Researcher: The target is a helix-turn-helix transcriptional regulator from Alphaproteobacteria, possibly one domain of it. Such proteins typically bind DNA.
Target sequence: MVPVQSKMARAGLGLQVVQVAKLAKVAHTTILRFERGEELKPRTVEAIQRAYEAAGIEFLNGDGPGVRLTR
The starting binder is a nanobody, numbered here simply from its first residue to its last.
Starting binder: QVQLVESGGGLVQAGGSLRLSCTASGYTSGIYKEAWYRQAPGKERELVAAIFGRGLLLYADSVKGRFTISRDNTKNTVSLQMDSLKPEDTAVYYCNARSWDRLRGEILEFWGQGTQVTVSS

The two are predicted to dock like this:
């Protein structure tokens, strides 16, 4: 998962940074830092990605970064 | 489109319980997230609880452990069971749904009319 995909996922889910942070069990500043391009530990990025996937996001890693909303 | 109809609001004493219901009709197949919001006088609207298509739940800290969101897919109904009510829970409660409109290529957001919950001390 890359920063732009986090922005896409949040927009699709209608969630604020604070709400995503609650789902991922991280500080909301961690989400902000990631989305600004700061490199995080792989385990931290994975925790955020798992929260999005549990909320119904599928990450697409083809020729460009993308997300899919699932039911 | 999608219509949301809320019910179950009213006046209740502190420590009491209410159950809000929200029934969705129309093109409901695109709904991927449902939520309850509330707005007290002079405050911004806040998320109370959300339920996602895969059953993941999200609660505001102020209601966790007291409120329970649930969905009945056979009736297209989302409910909010509110227990141990406090005067601070007094607000207009709104049902909300987000839907993917495949034909328009758009995410659409729908709101109910709101139902008043008043908790007396």
């Amino acid at each position: 998962m890359v920063p732009v995909q986090s922005k896409m996922a949040r927009a699709g889910l209608g969630l604020q940074v604070v709400q995503v942070a609650k789902l991922a069990k991280v500080a909301h500043t961690t989400i902000l830092r990631f989305e600004r391009g700061e490199e995080l530990k792989p385990r931290t990025v994975e925790a955020i990605q798992r929260a999005y996937e549990a909320a119904g996001i599928e990450f697409l890693n083809g020729d460009g970064p993308g997300v899919r909303l699932t039911r | 489109q999608v219509q949301l109809v809320e019910s179950g609001g009213g006046l209740v004493q502190a420590g009491g319980s209410l159950r809000l219901s929200c029934t969705a009709s129309g093109y409901t197949s695109g709904i991927y997230k449902e939520a309850w919001y509330r707005q007290a006088p002079g405050k911004e609207r806040e998320l109370v609880a959300a339920i996602f298509g895969r059953g993941l739940l999200l609660y505001a800290d102020s209601v966790k452990g007291r409120f329970t969101i649930s969905r009945d897919n056979t009736k297209n109904t989302v409910s909010l069971q509110m227990d141990s009510l406090k005067p601070e829970d007094t607000a207009v409660y709104y049902c909300n749904a987000r839907s993917w409109d495949r034909l328009r290529g758009e995410i659409l957001e729908f709101w109910g009319q709101g139902t008043q919950v008043t908790v007396s001390s």
What does the site look like?

Modeller: Mostly nonpolar, with charge at its edges. Target Leu13, Leu15, Leu23, Ala54 and Ala55 offer greasy surface, Lys22 and Arg71 are positive, and Leu69 and Thr70 lead up to Arg71. The binder covers this with all three CDR loops and some framework. Everything we discuss is computed: a structure prediction model's interface score sorts better from worse, and no assay is involved. Whether any of these designs really binds is unknown.

Researcher: Round 1 is F52V + G53N, in CDR2. Binder Phe52 packs against target Leu13, Leu15 and Ala55; Gly53 just grazes target Arg71. How does the variant compare with the reference in affinity?

Modeller: It is predicted to fall far short, so the reference stays. The model places neither new residue with confidence, so there are no new contacts to read. Valine is smaller than phenylalanine and may cover less of the greasy surface.

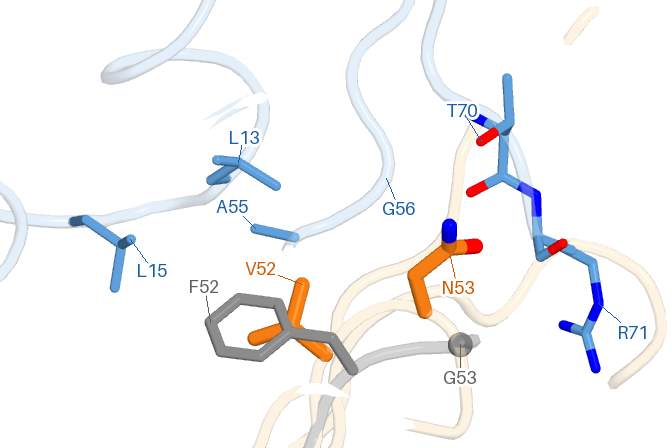
F52V + G53N laid onto the earlier design's pose, near target Leu13, Leu15, Ala55 and Arg71, with old side chains gray, new ones orange and target residues blue. Here and below, any dashes link polar atoms that lie close in one sampled model; the text counts only contacts that most of the models share.

Researcher: Round 2 is L58W + R102S. Leu58, in CDR2, packs on target Gln19, Lys22 and Leu23. Arg102, in CDR3, has no steady contact. Would the complex be more or less stable?

Modeller: About equally stable, by prediction, and the reference is kept. Trp58 holds the same three target residues and adds a hydrogen bond to the backbone of Gln19, while Ser102 touches nothing steadily. The extra bond brings no visible gain in this pairing, and the contacts don't say why.

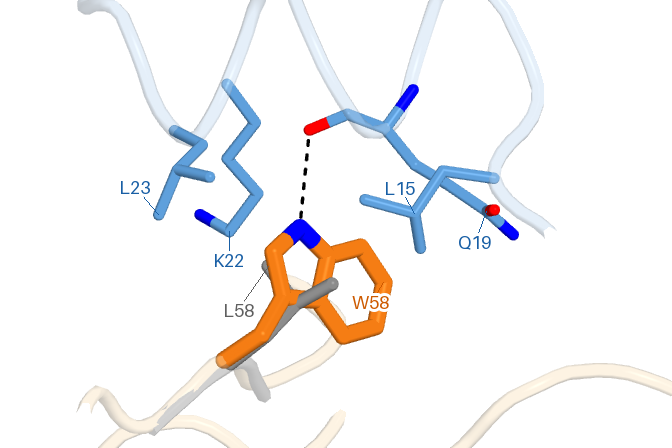
L58W beside target Gln19, Lys22 and Leu23.

Researcher: Round 3 is Y32R + G53R. Tyr32, in CDR1, hydrogen-bonds to the backbone of target Gly12 and packs on Gly12 and Leu69. Gly53 only brushes target Arg71. What is the consequence for engagement?

Modeller: Probably no change, so the reference stands. Arg32 swaps Gly12 for target Thr70, with hydrogen bonds to its backbone and side chain, and Arg53 packs on target Arg71. Binder Trp100 gains packing on Leu69, but Ser29 loses its backbone hydrogen bond to Arg71 and Phe52 its packing on Leu13. Gains and losses may roughly cancel.

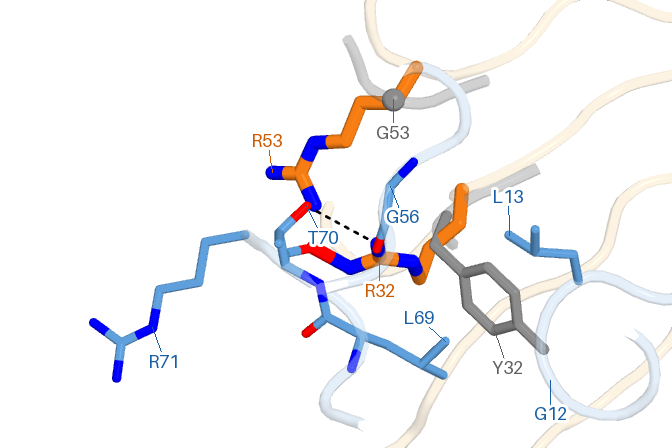
Y32R + G53R near target Gly12, Leu69, Thr70 and Arg71.

Researcher: Round 4 combines S29Y + R54S + L56D. Ser29, in CDR1, makes a backbone hydrogen bond to target Arg71. In CDR2, Arg54 hydrogen-bonds to the Glu53 backbone and to Thr70 and packs on Gly56, all on the target; Leu56 packs on target Leu23, Ala54 and Ala55. How does this variant's affinity compare?

Modeller: The prediction puts it far short of the reference, which remains in place. None of the three new side chains gets a reliable position. One likely problem is Asp56, which would bring a negative charge to a nonpolar patch, but the three substitutions can't be separated.

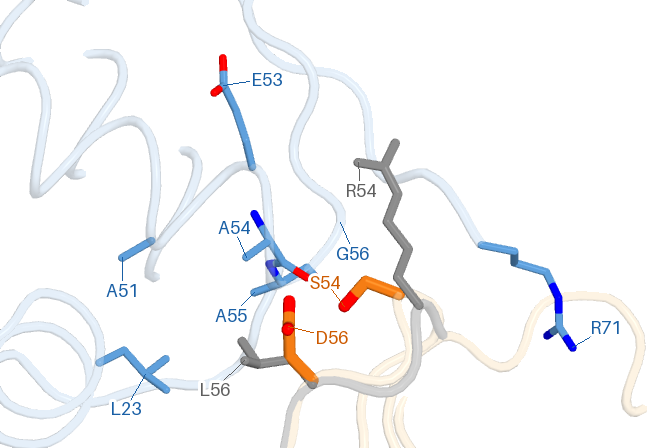
R54S + L56D laid onto the earlier design's pose, near target Leu23, Glu53, Ala54 and Ala55.

Researcher: Round 5 is F52K + R54K. Phe52 still sits on target Leu13, Leu15 and Ala55, and Arg54 still reaches Glu53, Gly56 and Thr70. More stable, or less?

Modeller: Much less stable, the model expects, and the reference does not move. Again, neither replacement can be placed with confidence. Lys52 would put a charge among nonpolar target residues, a plausible cause of trouble. Lys54 keeps arginine's charge, yet that does not rescue the pair.

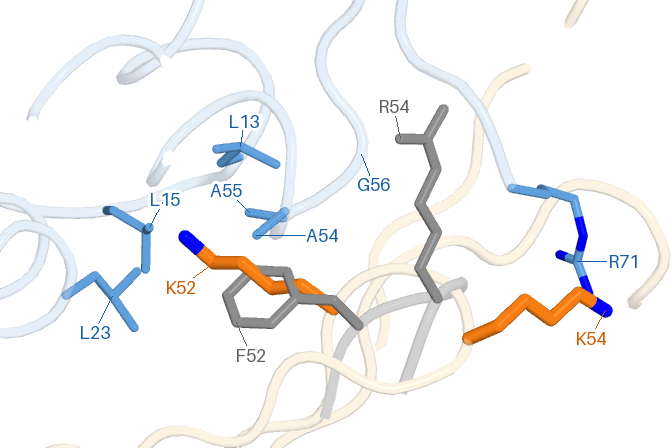
F52K + R54K laid onto the earlier design's pose, near target Leu13, Leu15, Ala55 and Arg71.

Researcher: Round 6 brings L58W back, as L58W + Y59I + I107V. Leu58 packs on target Gln19, Lys22 and Leu23, its CDR2 neighbor Tyr59 skims Lys22, and Ile107, in CDR3, packs on Leu69. What happens to engagement?

Modeller: Probably stronger engagement, and this variant becomes the reference. Trp58 again packs on those three residues and hydrogen-bonds to the Gln19 backbone. Ile59 makes a backbone hydrogen bond to target Lys22, while Val107 keeps only a light touch on Leu69. The added hydrogen bonds may help, but the gain belongs to the trio.

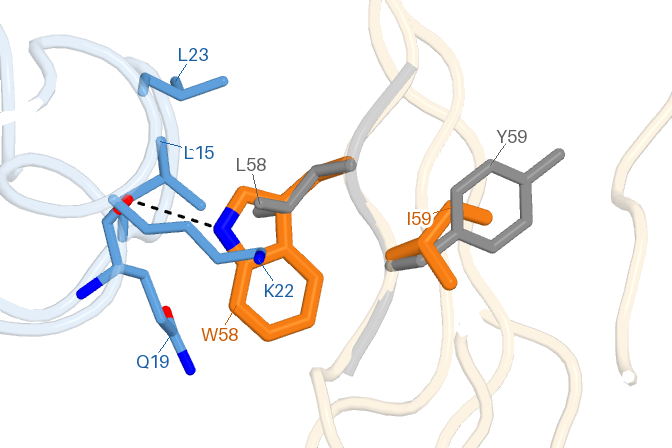
L58W + Y59I near target Gln19, Lys22 and Leu23.

Researcher: Round 7 is I31F + G53P. Ile31, in CDR1, and Gly53, in CDR2, each make only marginal contact with target Arg71. How does the affinity compare?

Modeller: The variant is predicted to outperform the reference and replaces it. Pro53 now packs on target Arg71, while Phe31 still grazes it. Elsewhere, Trp100 gains packing on target Leu69, and Arg98 adds a hydrogen bond to the Gly12 backbone but loses packing on Gly14. The fuller contact around Leu69 and Arg71 may account for the gain, with credit shared between the two.

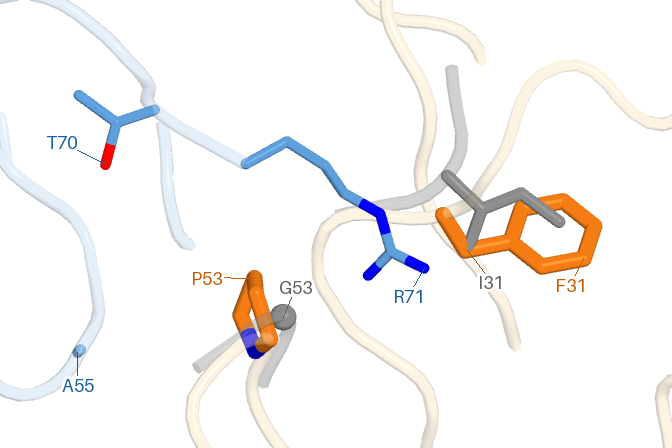
I31F + G53P near target Ala55, Thr70 and Arg71.

Researcher: Round 8 is P53A + R102S. Pro53 packs on target Arg71; Arg102 still has no steady partner. Is the complex more or less stable?

Modeller: More stable, according to the prediction, so this variant is the new reference. Ala53 keeps the packing on Arg71, and Ser102 contacts nothing steadily. Arg98 even loses its packing on target Leu13. The listed contacts don't explain the improvement.

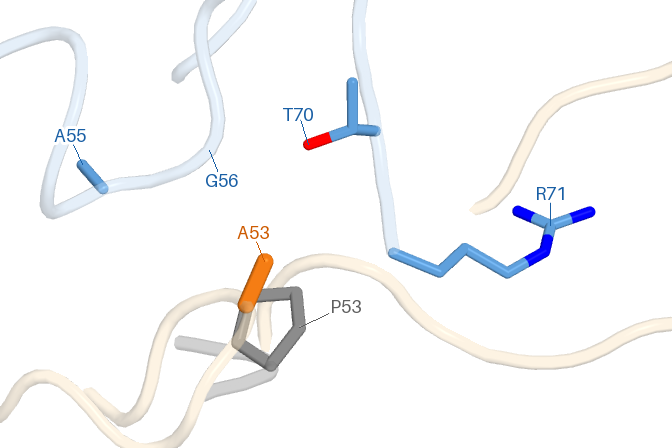
P53A near target Ala55, Gly56, Thr70 and Arg71.

Researcher: Round 9 is F52Y + L56Y, both in CDR2. Phe52 covers target Leu13, Leu15 and Ala55, and Leu56 covers Leu23, Ala54 and Ala55. What is the effect on engagement?

Modeller: Probably much weaker engagement; the reference holds. Neither tyrosine is positioned reliably. Each brings a polar hydroxyl to a largely nonpolar surface, which may be unfavorable, though the pair doesn't show which one matters more.

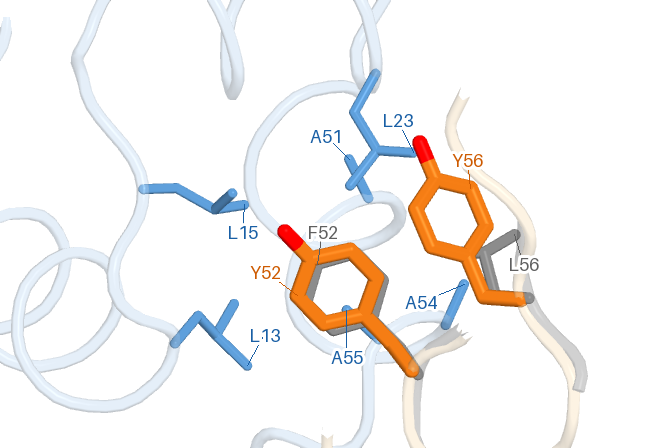
F52Y + L56Y laid onto the earlier design's pose, near target Leu13, Leu15, Leu23, Ala54 and Ala55.

Researcher: Round 10 is L56V + W100D. Leu56 has the same three target partners, Leu23, Ala54 and Ala55. Trp100, in CDR3, now packs on target Leu69, Thr70 and Arg71. How would affinity compare?

Modeller: Far below the reference, on the model's reckoning, so nothing is carried forward. Val56 keeps only Ala54. Asp100 forms a salt bridge with Arg71 but gives up the packing on Leu69 and Thr70. The new charge pair apparently can't make up for the nonpolar contact lost across both positions.

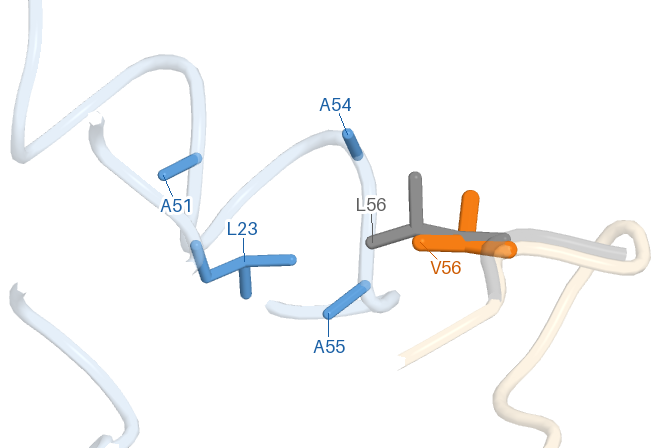
L56V near target Leu23, Ala51, Ala54 and Ala55.

Researcher: Round 11 is R54Y + L57F + S99Y. Arg54 hydrogen-bonds to the target's Glu53 backbone and to Thr70. Leu57, in CDR2, skims target Leu23, and Ser99, in CDR3, skims Arg71. More stable, or less?

Modeller: Much less stable, as predicted, and the reference is unchanged. All three new side chains lack a dependable placement. Tyrosine has fewer hydrogen-bonding groups than arginine, so Tyr54 may not replace what Arg54 did, but the other two substitutions could also contribute.

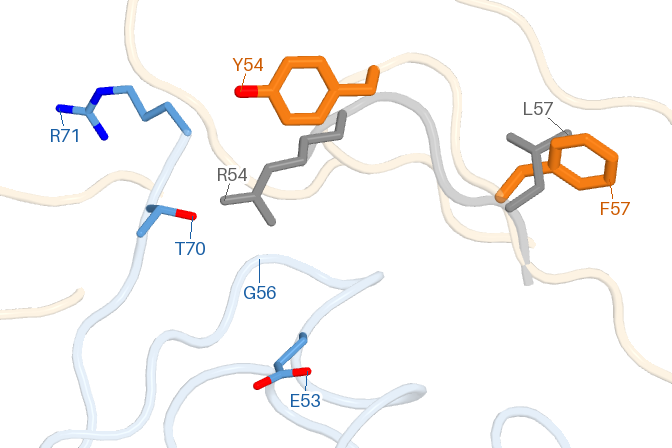
R54Y + L57F laid onto the earlier design's pose, near target Glu53, Gly56, Thr70 and Arg71.

Researcher: Round 12 is G30S + L57R + W100I. Gly30, in CDR1, lightly touches target Arg71, and Leu57 lightly touches Leu23. Trp100 packs on Leu69, Thr70 and Arg71. What is the consequence for engagement?

Modeller: Probably weaker engagement, so the reference stays. Ile100 keeps Leu69 but loses Thr70 and Arg71, which fits its smaller, non-aromatic side chain. Ser30 has no steady contact, Arg57 still only skims Leu23, and Ile59 loses its backbone hydrogen bond to target Lys22. The drop can't be pinned on one substitution.

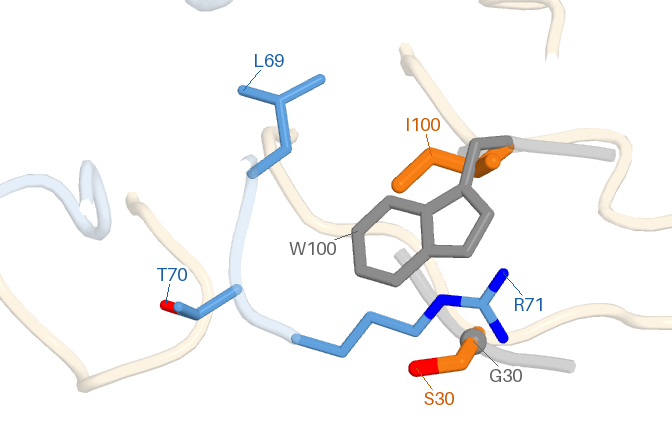
G30S + W100I near target Leu69, Thr70 and Arg71.

Researcher: Round 13 is F52D + S99K. Phe52 packs on target Leu13, Leu15 and Ala55, and Ser99 sits lightly against Arg71. How does its affinity compare?

Modeller: It is expected to fall far short of the reference, which is retained. The model is unsure where either new residue goes. Both charges look badly matched: Asp52 faces nonpolar residues, and Lys99 would sit near a target arginine of like charge.

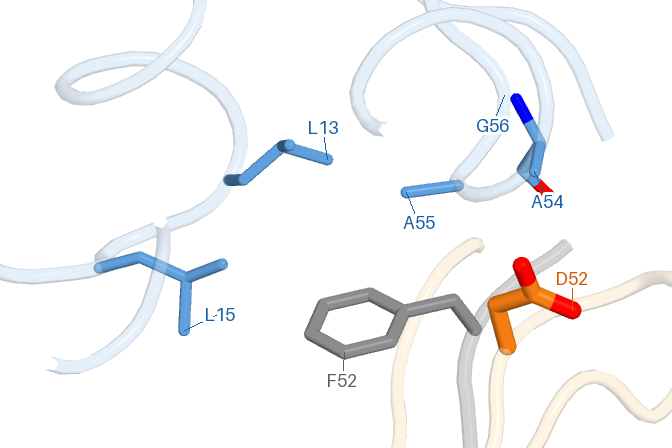
F52D laid onto the earlier design's pose, near target Leu13, Leu15, Ala54 and Ala55.

Researcher: Round 14 is S99D + G105R, both in CDR3. Ser99 barely meets target Arg71, and Gly105 has no steady contact. Would the complex be more or less stable?

Modeller: More stable, the prediction says, and this variant becomes the reference. Asp99 forms a salt bridge with target Arg71, and Arg105 finds no steady partner. Opposite charges meeting at Arg71 are the likely reason, although G105R is not tested separately.

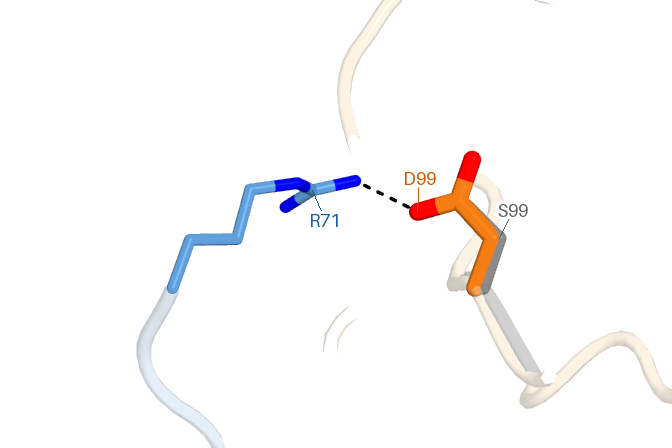
S99D beside target Arg71.

Researcher: Round 15 is G30D + Y32S + R98D. Gly30 now makes a backbone hydrogen bond to target Arg71. Tyr32 hydrogen-bonds to the Gly12 backbone and packs on Leu69, and Arg98, in CDR3, hydrogen-bonds to the backbones of Ala11 and Gly12. What becomes of engagement?

Modeller: Probably much weaker engagement, leaving the reference as it was. No confident arrangement emerges for the three replacements. Asp98 is shorter than arginine and opposite in charge, so it may not recover those backbone hydrogen bonds. The other two changes could matter as well.

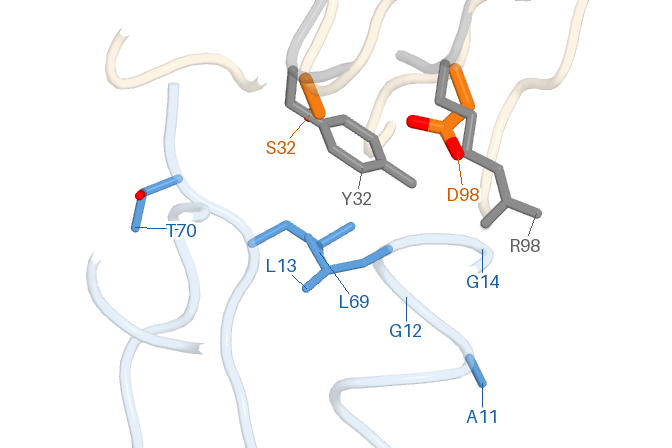
Y32S + R98D laid onto the earlier design's pose, near target Ala11, Gly12 and Leu69.

Researcher: Round 16 is Y32K + L56R. Tyr32 holds the Gly12 backbone and Leu69 on the target, and Leu56 packs on Leu23, Ala54 and Ala55. How does affinity compare with the reference?

Modeller: Predicted affinity is far lower, and the reference survives. Neither side chain is modelled with any certainty. Arg56 would set a positive charge against nonpolar target residues, a likely penalty, though Y32K may add to it.

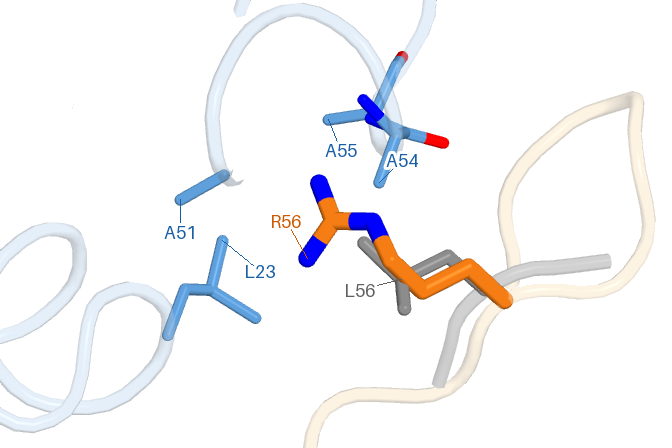
L56R laid onto the earlier design's pose, near target Leu23, Ala51, Ala54 and Ala55.

Researcher: Round 17 is F52M + V107L. Phe52 packs on target Leu13, Leu15 and Ala55, while Val107 skims Leu69. More stable, or less?

Modeller: About equally stable, by prediction, so the reference remains. Met52 packs on target Leu23 and Ala55, and Leu107 lightly touches Ala11, Gly12 and Leu69. Ser29 loses a hydrogen bond to Arg71, and Ala53 its packing there. Methionine is nonpolar like phenylalanine, which may be why the pair is tolerated.

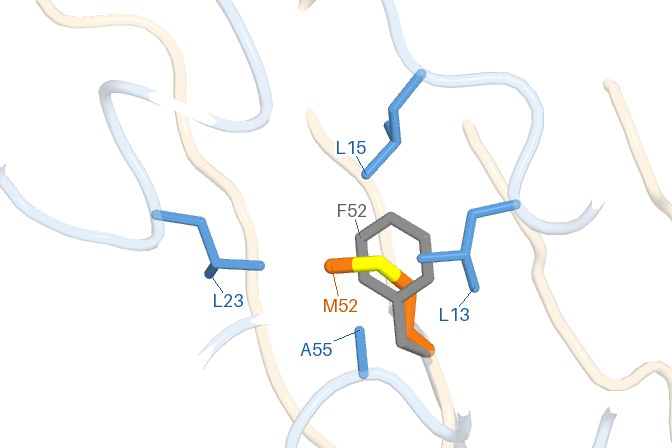
F52M near target Leu13, Leu15, Leu23 and Ala55.

Researcher: Round 18 is R54G + L56Y. Arg54 now hydrogen-bonds to target Thr70, and Leu56 still covers Leu23, Ala54 and Ala55. What should engagement do?

Modeller: Probably become much weaker; the reference is kept. Neither new residue has a trustworthy position. Glycine has no side chain with which to replace arginine's hydrogen bond, a probable part of the loss, with L56Y possibly adding to it.

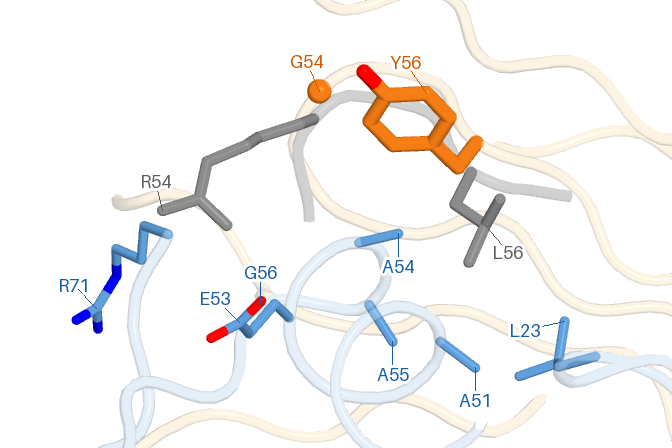
R54G + L56Y laid onto the earlier design's pose, near target Leu23, Glu53, Ala54 and Ala55.

Researcher: Round 19 is G30V + D99P. Gly30 makes its backbone hydrogen bond to target Arg71, and Asp99 its salt bridge to the same residue. How does affinity compare?

Modeller: It is predicted to fall far short, and the reference stays. Val30 and Pro99 have no steady contacts, and both Ser29's hydrogen bond and Ala53's packing on Arg71 disappear too. Proline has no charge to pair with Arg71, which probably contributes.

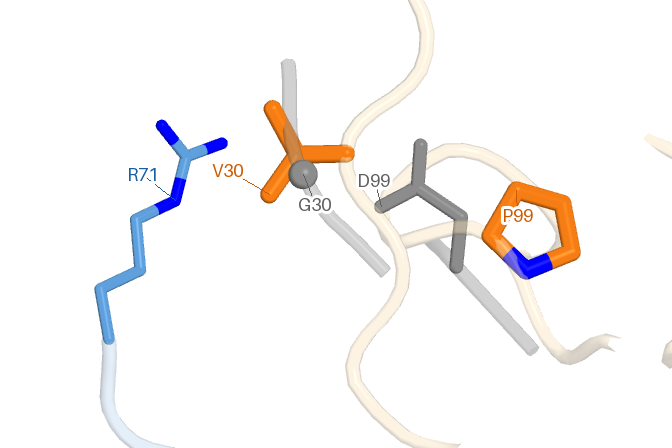
G30V + D99P beside target Arg71.

Researcher: Which design stands at the end?

Modeller: The round 14 variant, predicted to be far better than the start. It carries I31F, G53A, L58W, Y59I, S99D, R102S, G105R and I107V.
Final binder: QVQLVESGGGLVQAGGSLRLSCTASGYTSGFYKEAWYRQAPGKERELVAAIFARGLLWIADSVKGRFTISRDNTKNTVSLQMDSLKPEDTAVYYCNARDWDSLRREVLEFWGQGTQVTVSS

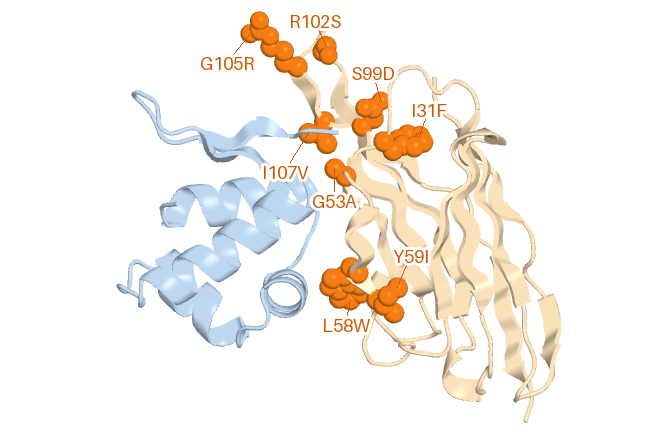
The whole final complex, with the target pale blue, the binder pale orange and the side chains that differ from the start shown as orange spheres.

Researcher: What, then, does this target want from a binder?

Modeller: The predictions favor a nonpolar CDR2 core. Keep Leu56: Asp, Val, Tyr and Arg all appear in much weaker variants. Keep Phe52 too; Met is tolerated in its one pairing, while Val, Lys, Tyr and Asp accompany large losses. Arg54 looks hard to replace, since Ser, Lys, Tyr and Gly all coincide with steep drops. Trp58 suits the Gln19, Lys22 and Leu23 patch, although its benefit is never isolated.

At target Arg71, the predictions favor a negative side chain at position 99, a small residue at 53 and glycine at 30. Trp100 should stay broad and aromatic, because neither Asp nor Ile keeps all its packing. Tyr32 and Arg98 are best left holding the target's Ala11 and Gly12 backbone, though Arg32 is tolerated in one pairing. Asp61, untested here, pairs with target Lys22 and is worth keeping.

Avoid charged or polar groups against the leucines and alanines, and positive charge at position 99. Most of these substitutions arrive in company, so they are leanings, not proven single effects.